# A nanobody against fungal cofilin, substitution by substitution

Let's begin with the surface our nanobody covers on fungal cofilin, an actin-binding protein. It is a largely hydrophobic patch where a helix lies against strands, bordered by a loop and the N-terminus. Every structure here is computed, and every effect on binding comes from a calculated assessment of the interface, not from an experiment.

The target: MKTIVVEKSGSEADYSVFEQLLPEQEPRYAVYDFEYDSGEGKRKKICFYSWSPDDAPTRAKMVYASSKSDFRNSLGGSIHAEIQGTDRAEIDYDTVLAKVSKGTAGR

The starting nanobody: QVQLVETGGGLVQPGGSLKLSCAASGSISDIVLYGWYRQAPGKQRELVATMIGDLPLTSEDSVKGRFTISRDNAKNTVYLQMNSLKPEDTAVYYCNAFSFGEDSANYWGQGTQVTVSS

Predicted starting complex, target first:
């Protein structure tokens, strides 16, 4: 199984490069240090992605799902958001931006 | 198979520093993350810090800003730099490596004792 780790962030263009690492037909876990402008300064949120694309083989998706709890627990409390993705719309920049900025009053 | 060996534990005064080392050998290309855990007497083992790729994550608020995980890929070694040590940091510290794909695919070192006392 493969995990994608990107510690760099900044622009929507950098995020697009990250998105291209997630294959159309294979599940992945990913950790991305998402940077955004809150209006009061730049913020960084560490996001955990469970990428389980609809076109991936069912057996591969089941193997990834069985490992999720142990893997997520090993990441600890530093993860600020968890993103479940089955298609590109669920992981696009604007969707994730909305999730990581939610619950922080304009922060 | 993966083997993990911790070194660098010992006795230190409050406010002092220690740097723990975890040398990894064997089939290390399949490891997705390294972690440091600790277990104080009578308590459950708790995650202290995690390194996934080159991204360090610190899991415990009580050690945030004081403990830093790092790695040297050339030496296949993961470190825990512990600063501003307190008596409550006294524990056995364990190195952990996680390999994907199977339940309980965790590798553990033997542990190294850290004792913080005046």
């Amino acid at each position: 199984m493969k995990t994608i780790v990107v510690e760099k962030s900044g622009s929507e263009a950098d995020y697009s490069v990250f998105e291209q690492l997630l294959p159309e037909q294979e599940p992945r876990y990913a950790v991305y240090d998402f940077e955004y402008d809150s209006g009061e300064g730049k913020r960084k949120k560490i996001c955990f992605y469970s990428w389980s694309p609809d076109d991936a083989p069912t057996r591969a998706k089941m193997v990834y799902a069985s490992s999720k709890s142990d893997f997520r627990n090993s990441l600890g409390g530093s993860i600020h958001a968890e993103i479940q993705g089955t298609d590109r719309a669920e992981i696009d920049y604007d969707t994730v931006l909305a999730k990581v900025s939610k619950g922080t009053a304009g922060r | 198979q993966v083997q993990l060996v911790e070194t660098g534990g010992g006795l230190v005064q409050p406010g002092g520093s220690l740097k723990l080392s975890c040398a990894a050998s064997g089939s290390i290309s399949d490891i997705v993350l390294y972690g440091w855990y600790r277990q104080a007497p009578g308590k459950q083992r708790e995650l202290v810090a995690t390194m996934i790729g080159d991204l360090p994550l610190t899991s415990e608020d009580s050690v945030k800003g004081r403990f830093t995980i790092s790695r040297d890929n050339a030496k296949n070694t993961v470190y825990l730099q512990m600063n501003s040590l307190k008596p409550e940091d006294t524990a056995v510290y364990y190195c952990n490596a996680f390999s994907f794909g199977e339940d309980s695919a965790n590798y553990w070192g033997q542990g190294t004792q850290v004792t913080v006392s005046s």

Numbering runs sequentially along each chain, without an antibody scheme.

In the binder's CDR1, V32 and L33 meet the target's helical F71. In CDR2, I52, L55 and L57 stretch across the target's strands, helix and loops, while T50 and T58 make hydrogen bonds. CDR3 contributes F98 and F100. Each candidate is built on the current lead, initially this starting design, and compared with it.

## L57T, S59Q and N106E

This candidate is predicted to bind far worse. The binder's L57 rests against the target's I46, L75 and S78, whereas S59 and N106 only graze the target. Threonine offers less hydrophobic surface, a plausible cost, but the variant cannot be placed reliably, so its new contacts are unknown.

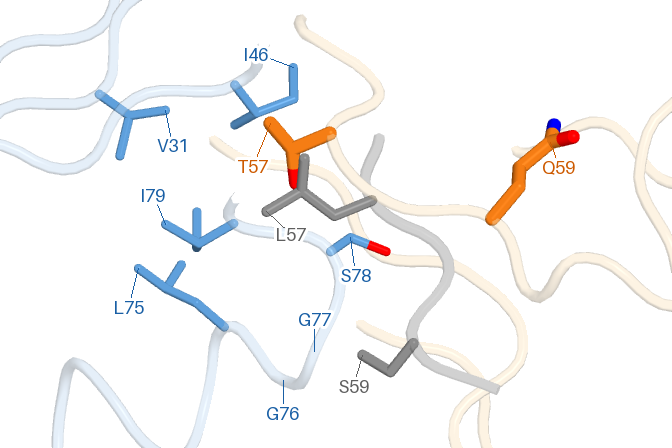
L57T and S59Q near the target's I46, L75 and S78, with old side chains gray, new ones orange and target residues blue. In every panel, a dashed line is a polar contact in that particular model; the text goes by what most predictions agree on, which may be fewer bonds.

## S59Y and F100L

By the model, this pair is less likely to bind. The binder's F100 spans the target's M1, T3, Y29, S67 and F71. Leucine may cover that area less well, though without a dependable structure we cannot separate its effect from the tyrosine's.

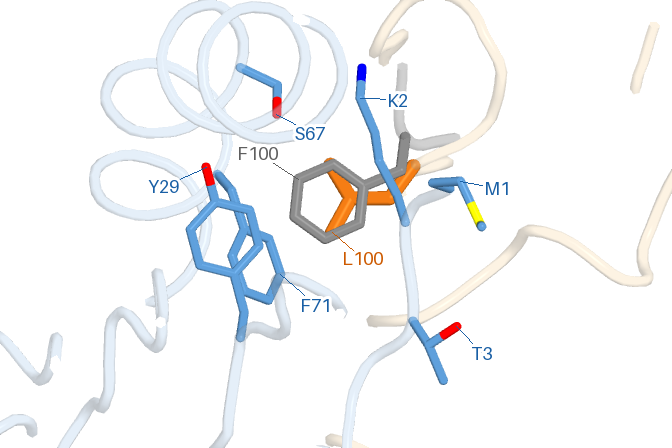
F100L beside the target's M1, T3, Y29, S67 and F71.

## I52V and L57Q

Here the candidate underperforms badly in silico, and its position on the target is uncertain. The binder's I52 sits among the target's V5, V31, F71 and L75. Shortening it while making L57 polar probably weakens two neighboring hydrophobic contacts.

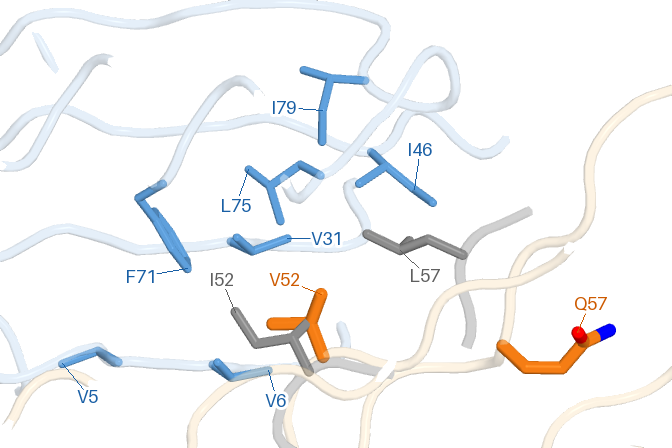
I52V and L57Q among the target's V5, V31, I46, F71 and L75.

## T50V, S59N and F98V

These substitutions are predicted to weaken binding sharply, and no clear binding mode emerges. Valine resembles threonine in shape but lacks the hydroxyl that lets the binder's T50 bond to the target's S74 backbone. Shrinking F98, which lies against the target's D70 and F71, could also contribute.

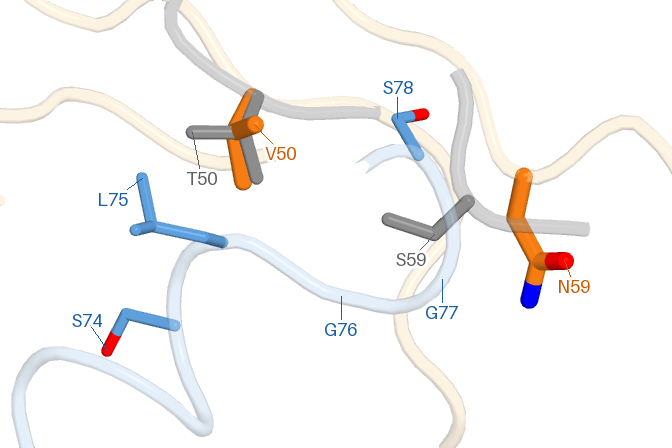
S59N and T50V, overlaid on the earlier design's pose, near the target's S74 through S78.

## D54E, L57D and S104N

The model finds this candidate much less likely to bind and cannot settle its placement. Glutamate preserves the binder's negative charge near the target's E7, and aspartate at 57 would bring a charge against the hydrophobic I46 and L75. The binder's S104 has no consistent contact to lose.

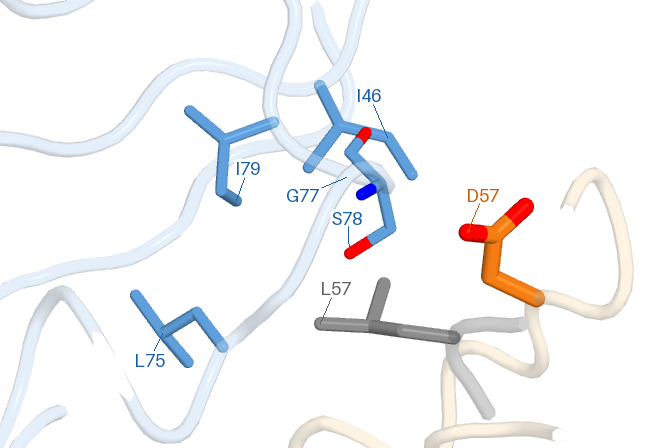
L57D beside the target's I46, L75 and S78.

## T50Y and D54N

Predicted binding is far worse. Asparagine removes the like charge near the target's E7, which ought to be welcome, but tyrosine may be too bulky beside its S74. With no trustworthy complex, both readings remain inferences.

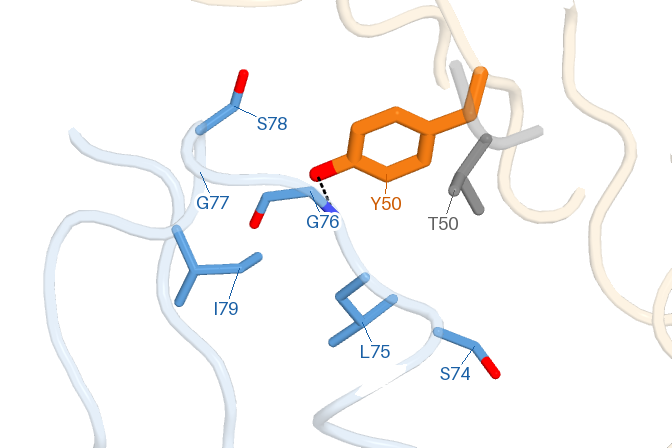
T50Y beside the target's S74, L75 and S78.

## T58I and F98L

This pair outperforms the current lead in silico. The binder's residue 58 bonds to the target's S78 through its own backbone, so isoleucine keeps that bond. L98 still touches the target's F71, though the D70 contact drops out here. These contacts don't explain the gain, and neither substitution is tested alone. Both carry forward as the current lead.

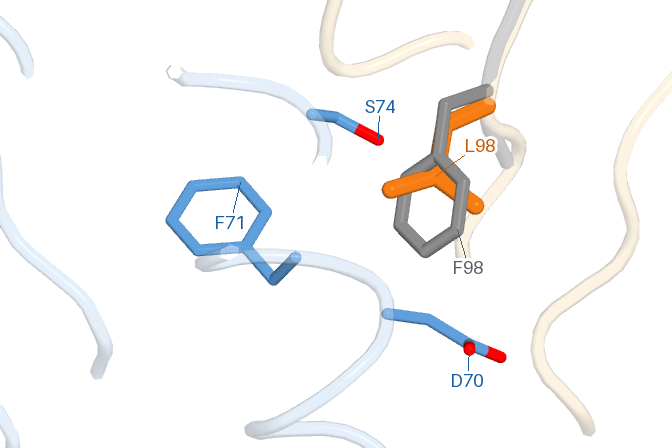
F98L beside the target's D70, F71 and S74.

## T50H and F100Q

We get a candidate much less likely to bind, by the model, with no reliable placement. Histidine puts a ring where the binder's small T50 bonds to the target's S74, and glutamine brings a polar amide toward its aromatic Y29 and F71. Either could be costly.

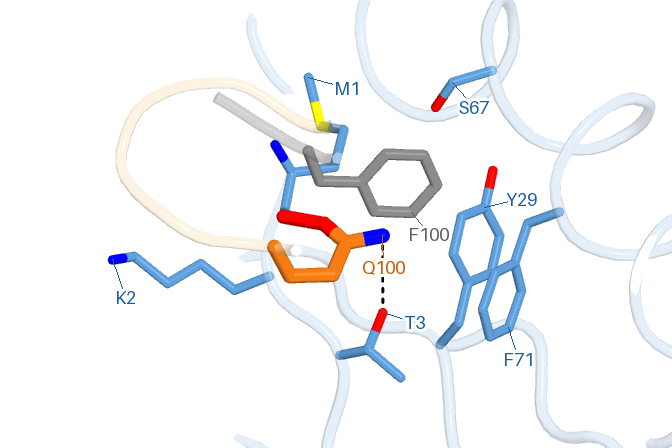
F100Q beside the target's M1, Y29 and F71.

## L55I, S59P and E102I

This combination is predicted to bind far worse. In the current lead, the binder's L55 contacts the target's V5 and E7 and makes a backbone hydrogen bond to E7. I55 merely brushes that region, suggesting that branching nearer the backbone fits poorly. Proline may also constrain the binder at 59, while position 102 has no lasting contact before or after.

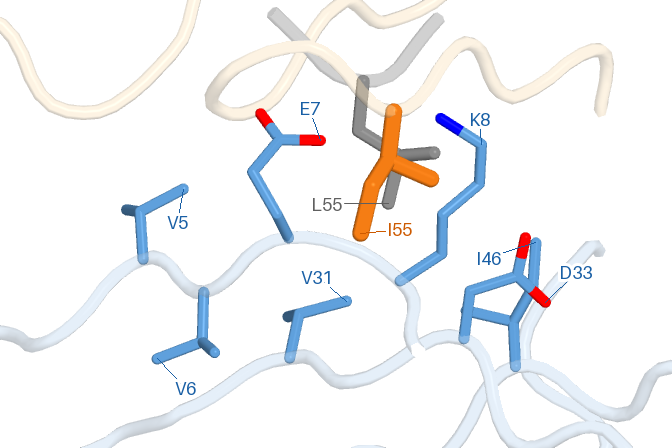
L55I near the target's V5, E7, V31 and I46.

## L33F and I52L

The candidate underperforms by a wide margin in silico, leaving its pose unresolved. The binder's L33 and I52 both touch the target's F71. Enlarging one and reshaping the other may spoil a close fit, even though both stay hydrophobic.

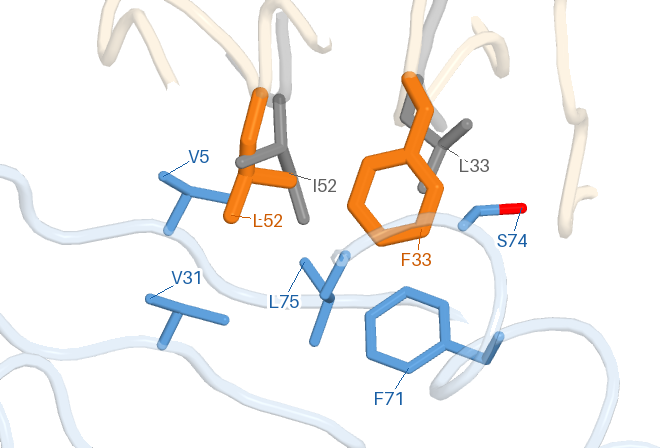
I52L and L33F around the target's V5, F71, S74 and L75.

## G53T and F100L

These substitutions are predicted to weaken binding. The binder's T53 gains a contact with the target's V6, and its I52 and L55 trade V5 for V6. L100 keeps the target's Y29 and F71 and picks up I4, but loses M1, T3 and S67. The binder seems to sit differently along the N-terminal strand, and the new contacts apparently fail to compensate.

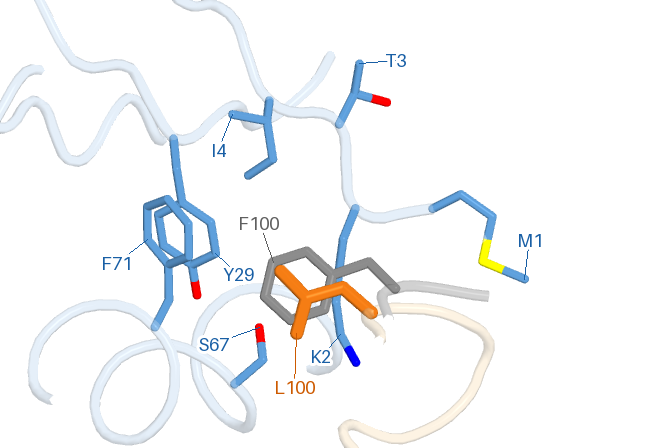
F100L near the target's M1, T3, I4, Y29 and F71.

## V32A, T50Y and D54S

By the model, binding becomes far less likely, and the arrangement is uncertain. Alanine trims the binder's contact with the target's T3 and F71. Serine removes the charge near its E7, but again that change comes with a bulky tyrosine at 50, which may mask any benefit.

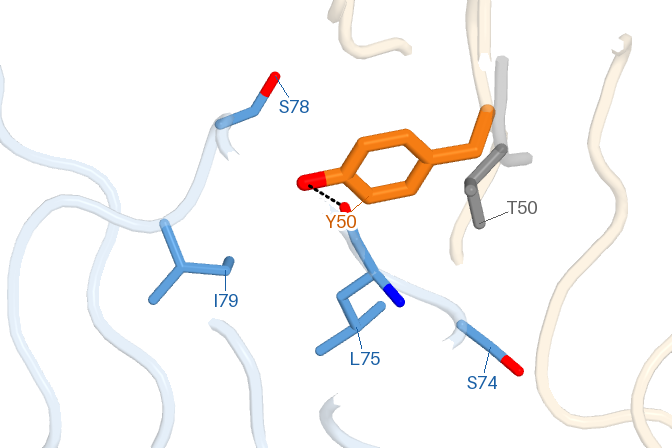
T50Y near the target's S74, L75, S78 and I79.

## D54G, F100M and D103V

This candidate is predicted to bind better. The binder's G54 keeps the backbone hydrogen bond to the target's E7 and sheds the like charge. M100 gives up the target's T3 and S67, retains M1, Y29 and F71, and adds a backbone-to-backbone bond with M1, which V103 just grazes.

Elsewhere, the binder's S59 now bonds to the target's L75 backbone, and its S104 meets D70. Reduced repulsion and a flexible methionine are plausible reasons, but the credit belongs to the group. All three substitutions join the current lead.

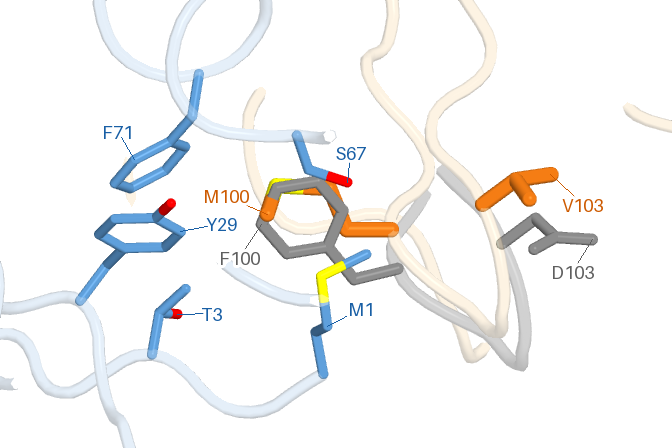
F100M and D103V near the target's M1, Y29 and F71.

## L55F and L57R

In silico, this pair underperforms heavily and yields no convincing complex. Phenylalanine may crowd the target's V5 and E7, while arginine brings charge toward its I46 and L75. Every polar or charged replacement of the binder's L57 accompanies a large predicted loss, though always alongside other changes.

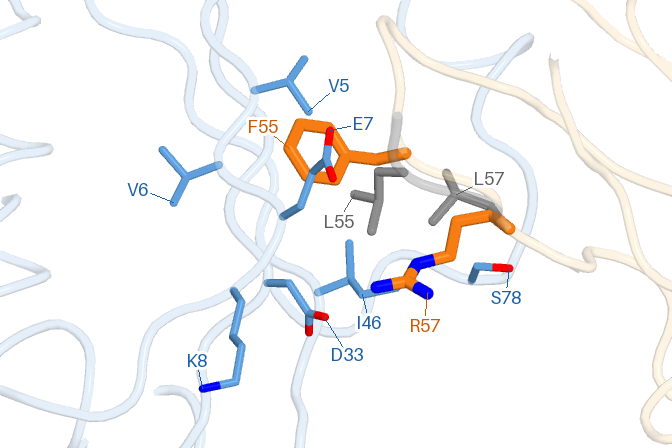
L57R and L55F, overlaid on the earlier design's pose, near the target's V5, E7, I46 and S78.

## V32Q, T50Q and M100L

Binding is predicted to weaken greatly. The binder's Q32 exchanges the target's F71 for I4, and L100 loses both the contact and the bond with M1. The binder's I52 also slips off V5 and F71, and its framework L47 leaves S74. Notice that Q50 still bonds to the target's S74 backbone and adds an L75 contact, so that bond alone is not enough.

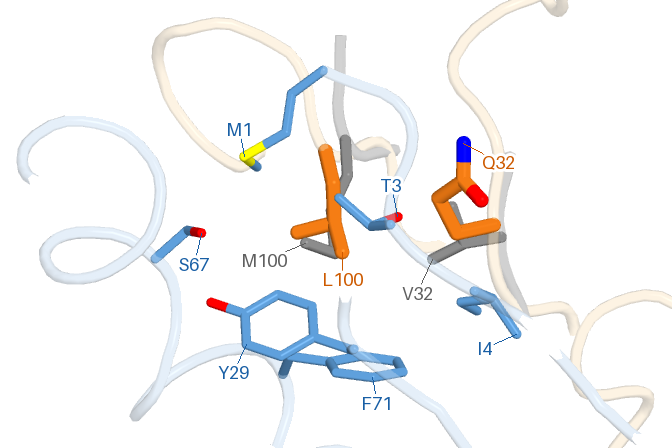
M100L and V32Q near the target's M1, I4, Y29 and F71.

## V32I and G101P

The model sees essentially no change in binding. The binder's I32 touches the target's F71 as valine does. P101 has no backbone NH, and the backbone bonds from both 100 and 101 to the target's M1 disappear. New interactions of the binder's M100 and S104 with the target's S67 may offset this. The current lead stays.

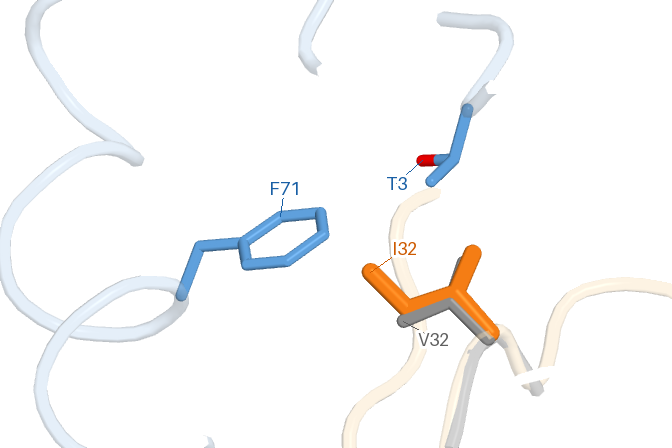
V32I beside the target's T3 and F71.

## What this target asks of a binder

The best design carries D54G, T58I, F98L, F100M and D103V. It is predicted to bind far better than the start, with moderate confidence in the modelled interface.

Its sequence: QVQLVETGGGLVQPGGSLKLSCAASGSISDIVLYGWYRQAPGKQRELVATMIGGLPLISEDSVKGRFTISRDNAKNTVYLQMNSLKPEDTAVYYCNALSMGEVSANYWGQGTQVTVSS

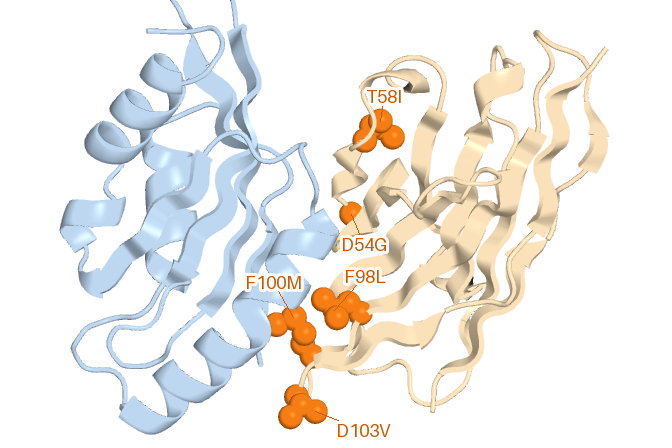
The whole final complex, with the target pale blue, the binder pale orange and side chains that differ from the start as orange spheres.

Because substitutions arrive in groups, our lessons about single positions are inferences. The predictions favor well-fitting hydrophobic side chains around the target's F71: valine or isoleucine at binder position 32, leucine at 33 and 98, and isoleucine at 52. Methionine at 100 suits the area between the target's M1, Y29 and F71, while every candidate with leucine or glutamine there underperforms. Leucines at binder positions 55 and 57 cover the target's V5 and I46/L75, respectively.

Around that core, the predictions favor a small threonine at binder position 50 bonding to the target's S74, serine at 59 bonding to its L75, and an uncharged glycine at 54. Backbone bonds to the target's E7, S78 and M1 line the edges, although those to M1 appear replaceable.

They disfavor polar or charged side chains at binder position 57, bulk at 50, reshaping of 52 or 55, and probably a negative charge facing the target's E7.